An antibody Fv against the ThiS protein

A surface that mixes carboxylates, small aliphatic side chains and exposed backbone poses a chemical problem: covering its nonpolar parts also strips water from polar groups that then need new partners. Such a site is found on ThiS, a thiamine biosynthesis protein from Actinomycetes. All structures and binding effects described here come from computation rather than measurement.

The target sequence is: MELTVNGDTVQIDGPVDVPKLLAHMGFPDRGIAVAVDGVVRPKTLWSEEIGDYSEIDVLTAVQGG

The starting antibody Fv is: VH: QVQLVQSGAEVKKPGASVKVSCKAFGYDFLTARIHWVRQAPGQGLEWVGWIAPLFGRTKYAQKFQGRVTMTRDTSISTAYMELSRLRSDDTAVYYCARQEKPRYGPTLGVWGQGTMVTVSS VL: DIQMTQSPSSVSASVGDRVTIACRASQDVYDFLNWYQQRPGKAPQLLIYAASNLQSGVPSRFSGSGSGTDFTLTINSLQPEDFATYYCQQAKSSLFTFGGGTKLEIK

A model of the two together, with the target as the first chain:
Amino acid sequence: MELTVNGDTVQIDGPVDVPKLLAHMGFPDRGIAVAVDGVVRPKTLWSEEIGDYSEIDVLTAVQGG
Amino acid sequence: QVQLVQSGAEVKKPGASVKVSCKAFGYDFLTARIHWVRQAPGQGLEWVGWIAPLFGRTKYAQKFQGRVTMTRDTSISTAYMELSRLRSDDTAVYYCARQEKPRYGPTLGVWGQGTMVTVSS
Amino acid sequence: DIQMTQSPSSVSASVGDRVTIACRASQDVYDFLNWYQQRPGKAPQLLIYAASNLQSGVPSRFSGSGSGTDFTLTINSLQPEDFATYYCQQAKSSLFTFGGGTKLEIK
């Protein structure tokens, strides 16, 4: 399936939820906010399926390098 | 009754900057990207970029990288596009448009009325 | 960078005619292809999304077809209000691009 993450195209085998996407992208699972199609998805709903061609935005609290 | 209302026409000299506003009505401003599209007189549509209001993320067409900045003020449901170091070929109508999120492809379904920006000496 | 090429750049037609406008993408955009209508002095309006779906309120004389790289907008039985400029736009990439436009003029 194909998604966009932070405006970039991502290919990933479905079905996909937030934990699978974060692992695929190498994002941490703490200190993170995730929005699916413009709506913040709280961590209690991270197990819900992400639809094909969804627009995902990930904001991390960790800065630096 | 979803609506985007843009700021008024601007006349600028080469080398100046312009900041156009786009105020959203009738929906939750945080839920949809706002795109900016310009159209020079007698020419076609040219995509400039988008801003995702929730986290403030932006993407710009390569042509405008380094000269365009898109921001928003979530407290007044308003998106902004600032274009710097203006030249005469930046003369155009600048539109904002709301991205709709059908799962079968994003569209630009709601457009502002356009803001004419004229760059002349 | 996905380039969109429209043809023709302009077409003259009469009320009642059938008109076909072509749009070609430089790479596969699947069915993520939208069509917009722009009347003189007005903002563009969404006409067709995902290659073939009519936006709410669009008359059934408009239709879209195609997938991949080749797309067509067809207008059956042209009406006076259809004289406008038409743009295709790909949404496969989050960096949108428009075709150059096709101006439909009354003969």
């Amino acid at each position: 399936m194909e998604l966009t993450v932070n405006g970039d195209t991502v290919q990933i085998d479905g079905p996909v939820d937030v934990p699978k996407l974060l692992a695929h992208m190498g994002f941490p699972d703490r200190g993170i906010a995730v929005a699916v199609d413009g709506v913040v998805r709280p961590k209690t709903l991270w197990s819900e399926e992400i639809g094909d061609y969804s627009e995902i935005d990930v904001l991390t609290a960790v800065q630096g390098g | 009754q979803v609506q985007l209302v843009q700021s008024g026409a601007e006349v600028k000299k080469p080398g100046a900057s312009v900041k156009v506003s786009c105020k959203a009505f009738g929906y939750d401003f945080l839920t949809a990207r706002i795109h900016w599209v310009r159209q020079a007189p007698g020419q076609g549509l040219e995509w400039v970029g988008w801003i995702a209001p929730l986290f403030g993320r932006t993407k710009y067409a390569q042509k405008f990288q380094g000269r365009v900045t898109m921001t928003r003020d979530t407290s007044i449901s308003t998106a902004y596009m600032e274009l710097s170091r203006l030249r005469s070929d930046d003369t155009a109508v600048y539109y904002c448009a709301r991205q709709e999120k059908p799962r079968y492809g994003p569209t630009l379904g709601v457009w502002g009325q356009g803001t004419m920006v004229t760059v002349s000496s | 960078d996905i380039q969109m090429t429209q043809s023709p750049s302009s077409v003259s037609a009469s009320v009642g005619d059938r008109v076909t406008i072509a749009c070609r993408a430089s790479q596969d955009v699947y069915d993520f292809l939208n069509w917009y209508q722009q009347r003189p002095g007005k903002a563009p309006q969404l006409l067709i999304y995902a290659a073939s779906n009519l936006q709410s309120g669009v008359p059934s004389r408009f239709s879209g077809s195609g997938s991949g790289t080749d797309f067509t907008l067809t207008i059956n039985s042209l009406q006076p209000e259809d004289f406008a400029t038409y743009y295709c736009q790909q949404a496969k990439s989050s960096l949108f691009t428009f075709g150059g436009g096709t101006k439909l003029e009354i003969k």

Numbering is sequential along each chain, and antibody residues are marked heavy or light. At the start, heavy Phe55 lies across target Ala33, Ala35, Asp57 and Leu59. Salt bridges join heavy Arg33 to target Glu55, heavy Arg57 to target Asp57, heavy Lys59 to target Asp8, and light Lys92 to target Glu2. Each variant is made from the current lead, the best design so far, and compared with it.

The first variant combines heavy Gln99 to Tyr with heavy Arg103 to Thr, and predicted binding is reduced. In the current lead, the glutamine hydrogen-bonds to target Glu55 and the arginine grazes target Tyr53. The variant cannot be placed reliably on the target. Losing the hydrogen bond is a plausible cost, but the two substitutions cannot be judged separately.

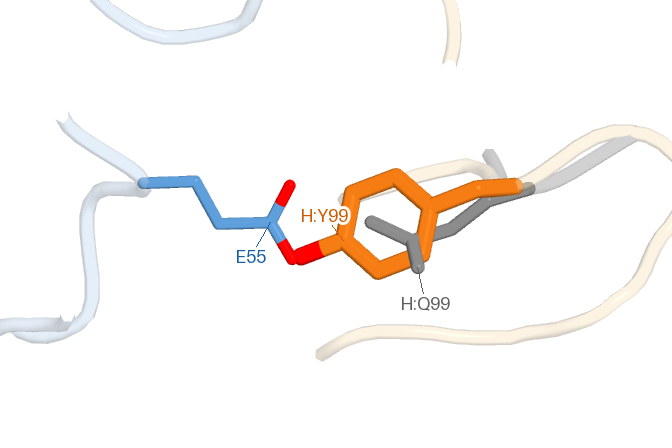
Heavy Gln99 to Tyr is laid onto the earlier pose beside target Glu55, with the old side chain gray, the new one orange and the target blue. Only one of the repeated predictions is pictured each time, with dashes for its possible hydrogen bonds; the text follows the consensus of the predictions, so the two can differ.

With heavy Leu54 to Thr, predicted binding is essentially unchanged. The leucine rests against target Val40, whereas threonine hydrogen-bonds to the backbone of target Gly38. Heavy Phe55 gains contact with target Val34 and Val40, while light Lys92 loses its salt bridge. These effects may cancel, and the substitution is not kept.

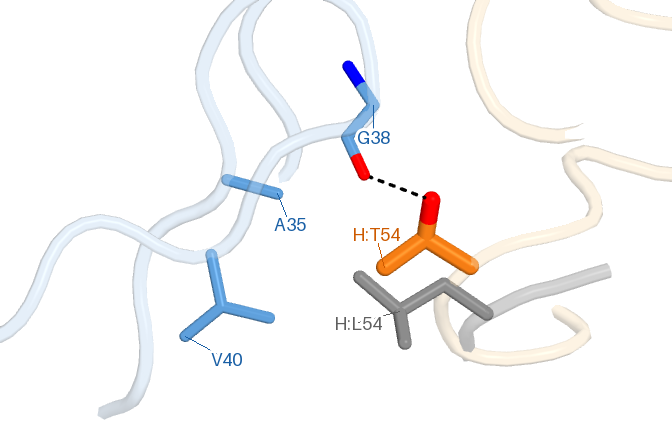
Heavy Leu54 to Thr is shown with target Ala35, Gly38 and Val40.

Changing heavy Lys101 to Ser sends computed binding sharply down. The lysine lies against target Asp37, and no dependable bound arrangement emerges for the serine variant. A long, positive side chain may suit this acidic loop, although no salt bridge is modelled there.

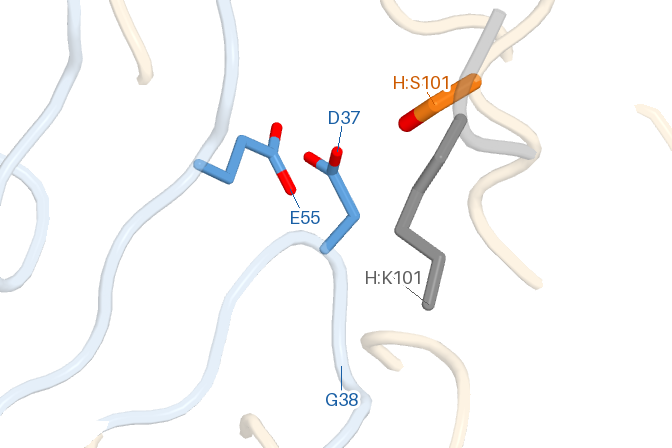
Heavy Lys101 to Ser is laid onto the earlier pose near target Asp37, Gly38 and Glu55.

A variant with heavy Thr31 to His and heavy Arg33 to Asn is expected to be a much weaker binder. The threonine only brushes target Asp37 and Gly38, while the arginine lies along target Glu55 and pairs with its charge. The new contacts are uncertain. Removing that charge is the likelier cause, though the histidine may contribute.

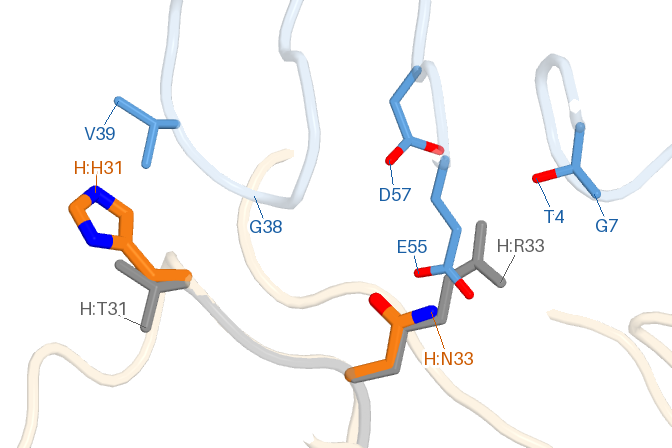
Heavy Thr31 to His and Arg33 to Asn are laid onto the earlier pose near target Gly38, Glu55 and Asp57.

When heavy Lys101 is changed to Tyr, predicted binding is greatly reduced. The model offers no trustworthy placement from which to read new contacts. Since a large ring serves no better than a small serine beside target Asp37, the lysine's charge or flexibility probably matters more than its bulk.

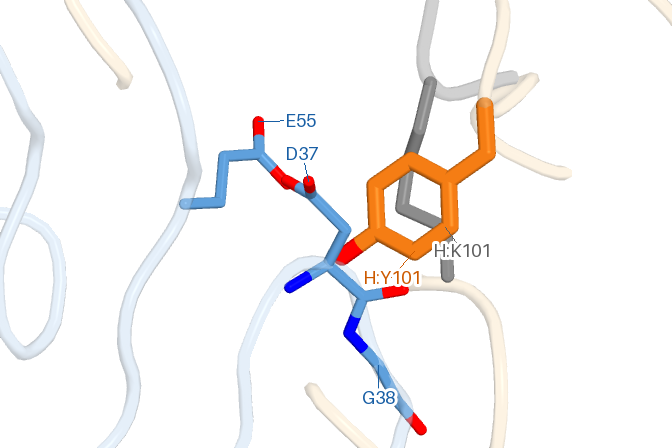
Heavy Lys101 to Tyr is laid onto the earlier pose near target Asp37, Gly38 and Glu55.

For heavy Pro106 to His, computed binding goes down. The proline makes only glancing contact with target Glu55, and the variant's position is unresolved, so the contacts do not explain the loss. The starting design remains the current lead.

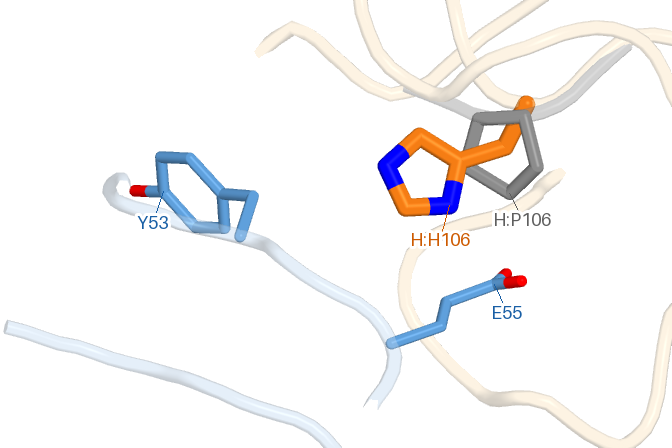
Heavy Pro106 to His is laid onto the earlier pose near target Tyr53 and Glu55.

Heavy Leu54 to Val comes together with heavy Pro106 to Arg, and predicted binding is greatly improved. The antibody shifts on the target. Valine meets target Ala35, Gly38 and Asp57 in place of Val40, and arginine hydrogen-bonds to target Thr9 and the Gly7 backbone. Heavy Phe55 extends to target Val34 and Val40, and heavy Pro102 meets target Glu55. Meanwhile, heavy Trp50 and Lys59 leave target Gly7, and heavy Lys101 leaves target Asp37. The shorter valine may let the neighbouring ring settle more fully, but this variant alone cannot assign the credit. Both substitutions are carried forward.

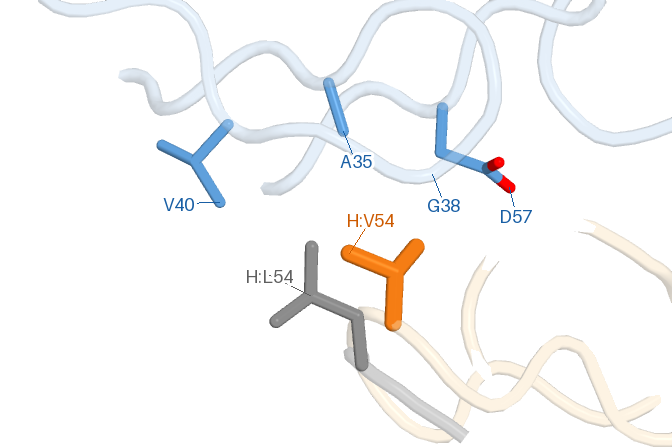
Heavy Leu54 to Val is shown with target Ala35, Gly38, Val40 and Asp57.

The variant with heavy Leu30 to Pro is expected to be a stronger binder, and it becomes the current lead. Both residues merely skim target Gly38. Elsewhere, heavy Trp50 returns to target Gly7, light Phe32 settles against target Tyr53, and heavy Arg106 trades its bond to the target Gly7 backbone for a salt bridge with Glu55. Proline restricts the backbone, so it may act indirectly through loop shape.

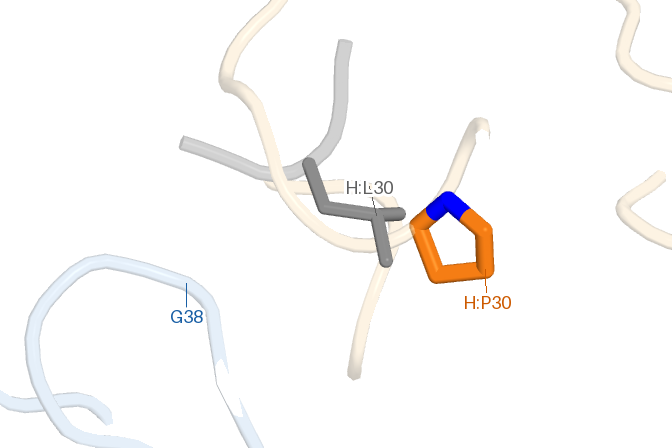
Heavy Leu30 to Pro is shown beside target Gly38.

With heavy Arg33 to Asn and light Phe32 to Leu, computed binding goes down steeply. Asparagine offers target Glu55 a hydrogen bond in place of a salt bridge, and the leucine touches target Thr9 whereas the ring met Tyr53. Some new contacts form around target Asn6 to Asp8, but heavy Lys59 and Arg106 also lose their salt bridges. Poorer charge pairing is a reasonable explanation, although neither substitution is isolated.

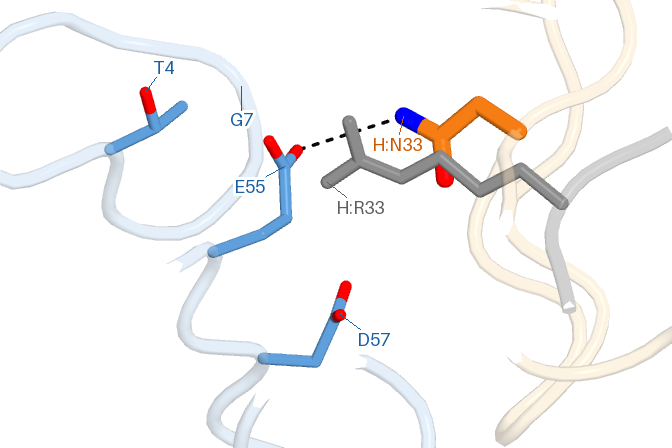
Heavy Arg33 to Asn is shown with target Thr4, Gly7, Glu55 and Asp57.

Heavy Val54 to Arg is expected to give a far weaker binder. Valine fits against target Ala35 and Asp57, while the arginine variant finds no well-defined fit. Despite the nearby carboxylate, there may be too little room for a long, charged side chain.

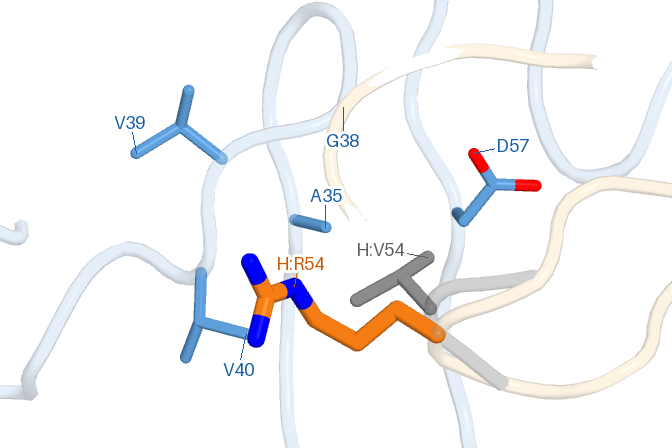
Heavy Val54 to Arg is laid onto the earlier pose near target Ala35, Val40 and Asp57.

When heavy Arg57 is changed to Ile, computed binding goes up. In the current lead, the arginine hydrogen-bonds to target Asn6 and the Val58 backbone but no longer has its initial salt bridge. Isoleucine gives up those bonds, stays against target Asn6 and also touches Asp57. A compact side chain may cost less to immobilize and dehydrate here. The substitution is kept.

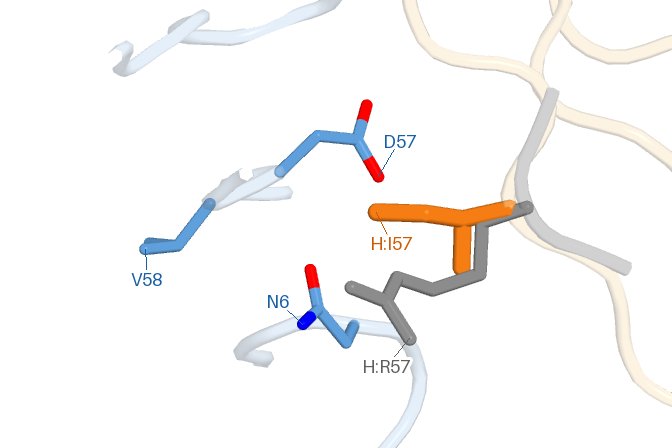
Heavy Arg57 to Ile is shown with target Asn6, Asp57 and Val58.

For heavy Phe55 to Pro, predicted binding is severely reduced. The ring spans target Ala33, Val34, Ala35, Val40, Asp57 and Leu59, and no reliable complex is modelled without it. Proline probably cannot cover this largely nonpolar patch and may also distort the loop.

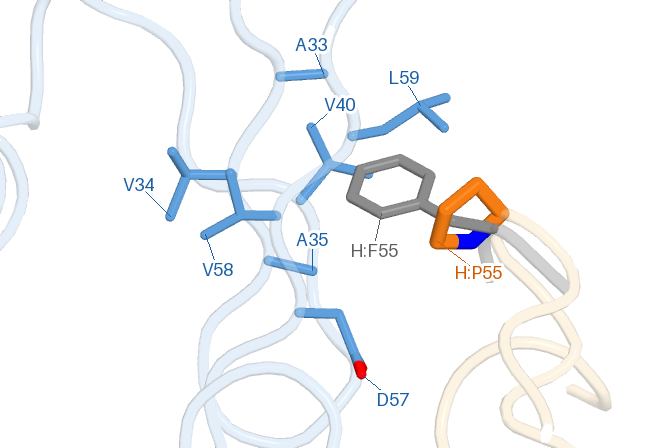
Heavy Phe55 to Pro is laid onto the earlier pose near target Ala33, Ala35, Val40 and Leu59.

Pairing heavy Arg33 to Lys with heavy Phe55 to Lys takes computed binding far down. The variant's contacts cannot be established. One lysine keeps the charge facing target Glu55 but lacks arginine's broad hydrogen-bonding group, and the other would bring a charge onto the nonpolar patch. Either could account for the loss.

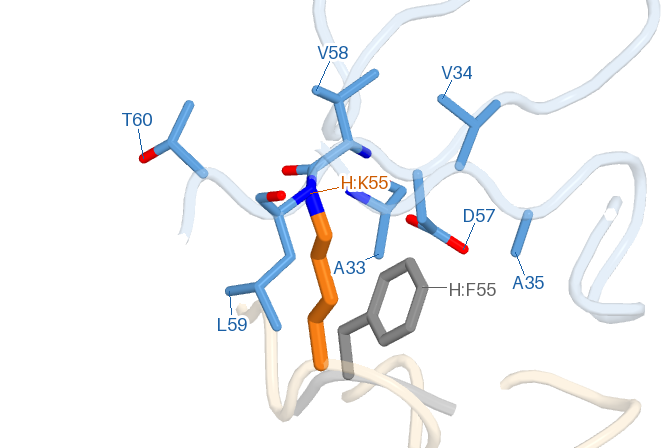
Heavy Phe55 to Lys is laid onto the earlier pose near target Ala33, Ala35, Asp57 and Leu59.

Light Ala91 to Ser leaves predicted binding about the same. Neither residue makes a lasting contact with the target, so the added hydroxyl apparently has little to act on. Alanine stays.

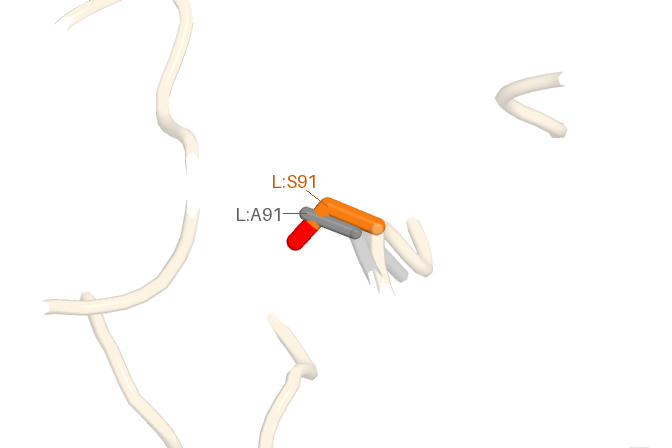
Light Ala91 to Ser is shown with no target residue close enough to draw.

Returning heavy Arg106 to Pro leaves predicted binding roughly unchanged. Arginine forms a salt bridge with target Glu55 and a hydrogen bond to the Tyr53 backbone, whereas proline scarcely reaches Glu55. Those bonds may only repay the cost of ordering and dehydrating the arginine. This points to heavy Val54 as the main source of the earlier joint gain, although the background has since changed. The current lead keeps arginine.

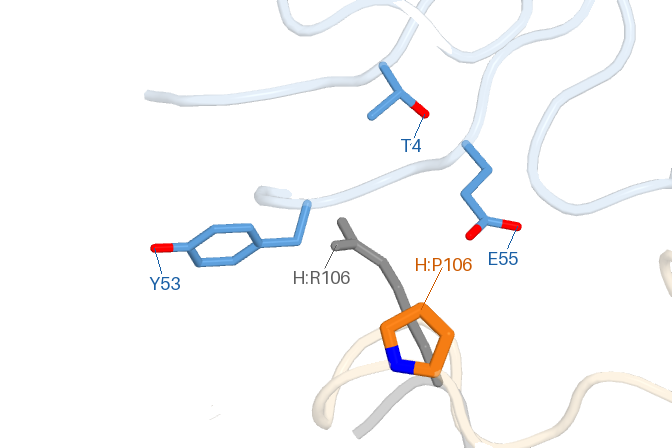
Heavy Arg106 to Pro is shown with target Thr4, Tyr53 and Glu55.

With heavy Arg106 to Phe, the antibody is expected to be a much weaker binder. The ring lies against target Thr4, and the bonds to Tyr53 and Glu55 disappear. Heavy Trp50 and Val54 gain contacts, but packing is lost between heavy Arg33 and target Glu55, heavy Lys59 and target Gly7, and light Phe32 and target Tyr53. Because proline is tolerated, disruption by the bulky ring is a likelier cause than the missing charge.

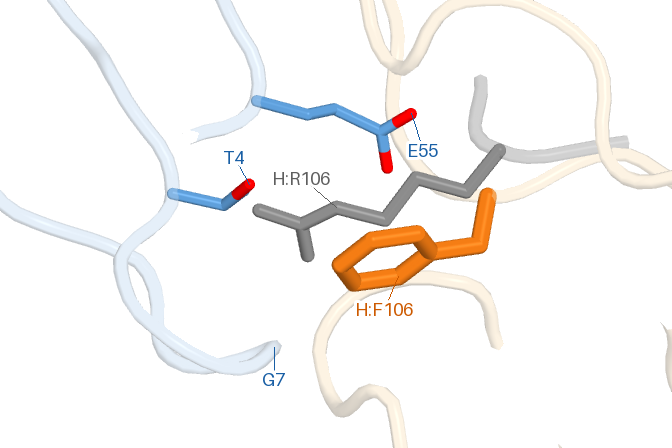
Heavy Arg106 to Phe is shown near target Thr4, Gly7 and Glu55, with the old binder laid onto the new pose.

Changing heavy Lys59 to Arg leaves computed binding about level. Both residues form a salt bridge with target Asp8, and arginine replaces contact with target Gly7 by a hydrogen bond to the Asn6 backbone. Either positive group seems adequate, and lysine is retained.

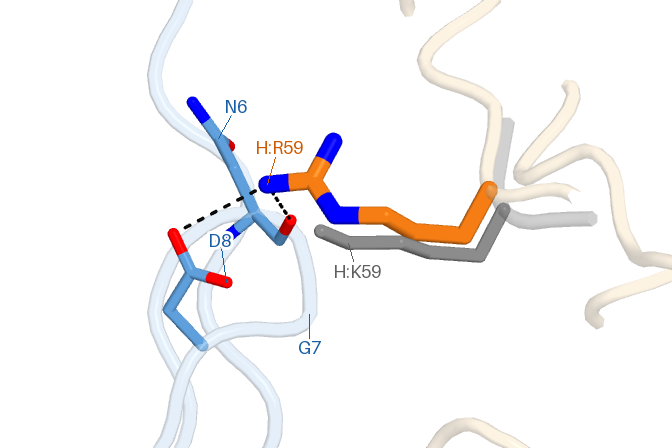
Heavy Lys59 to Arg is shown with target Asn6, Gly7 and Asp8.

The best design overall carries heavy Leu30 to Pro, Leu54 to Val, Arg57 to Ile and Pro106 to Arg. Its interface is modelled with confidence, and it is expected to be a much stronger binder than the start.

Its sequence is: VH: QVQLVQSGAEVKKPGASVKVSCKAFGYDFPTARIHWVRQAPGQGLEWVGWIAPVFGITKYAQKFQGRVTMTRDTSISTAYMELSRLRSDDTAVYYCARQEKPRYGRTLGVWGQGTMVTVSS VL: DIQMTQSPSSVSASVGDRVTIACRASQDVYDFLNWYQQRPGKAPQLLIYAASNLQSGVPSRFSGSGSGTDFTLTINSLQPEDFATYYCQQAKSSLFTFGGGTKLEIK

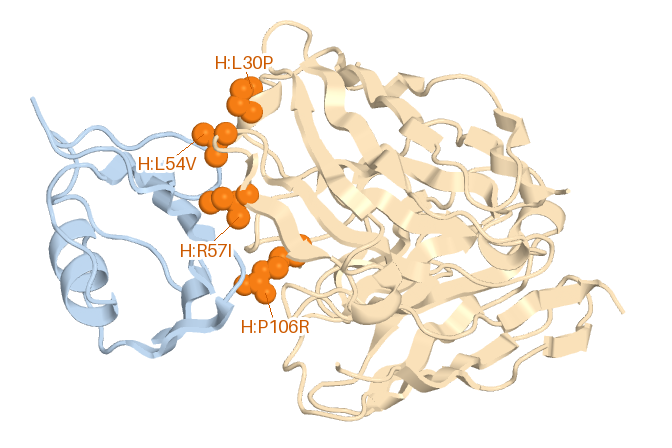
The whole final complex shows the target in pale blue and the binder in pale orange, with side chains that differ from the start as orange spheres.

The predictions favor a binder that covers the target's alanine, valine and leucine patch with the ring of heavy Phe55, flanked by compact, branched side chains at heavy 54 and 57. Proline at heavy 30 appears to help indirectly. On the acidic part of the site, they favor keeping heavy Arg33 and Gln99 against target Glu55, though both are changed only in pairs, and accept lysine or arginine at heavy 59 opposite target Asp8. Heavy Lys101 is worth preserving, on evidence from the starting pose.

They disfavor proline or, less certainly, lysine at heavy 55, a long charged residue at heavy 54, and aromatic rings at heavy 106, where arginine and proline serve about equally. Additional polar bonds do not reliably improve predicted binding at this site, and close nonpolar fit with well-placed charge pairs appears to count for more.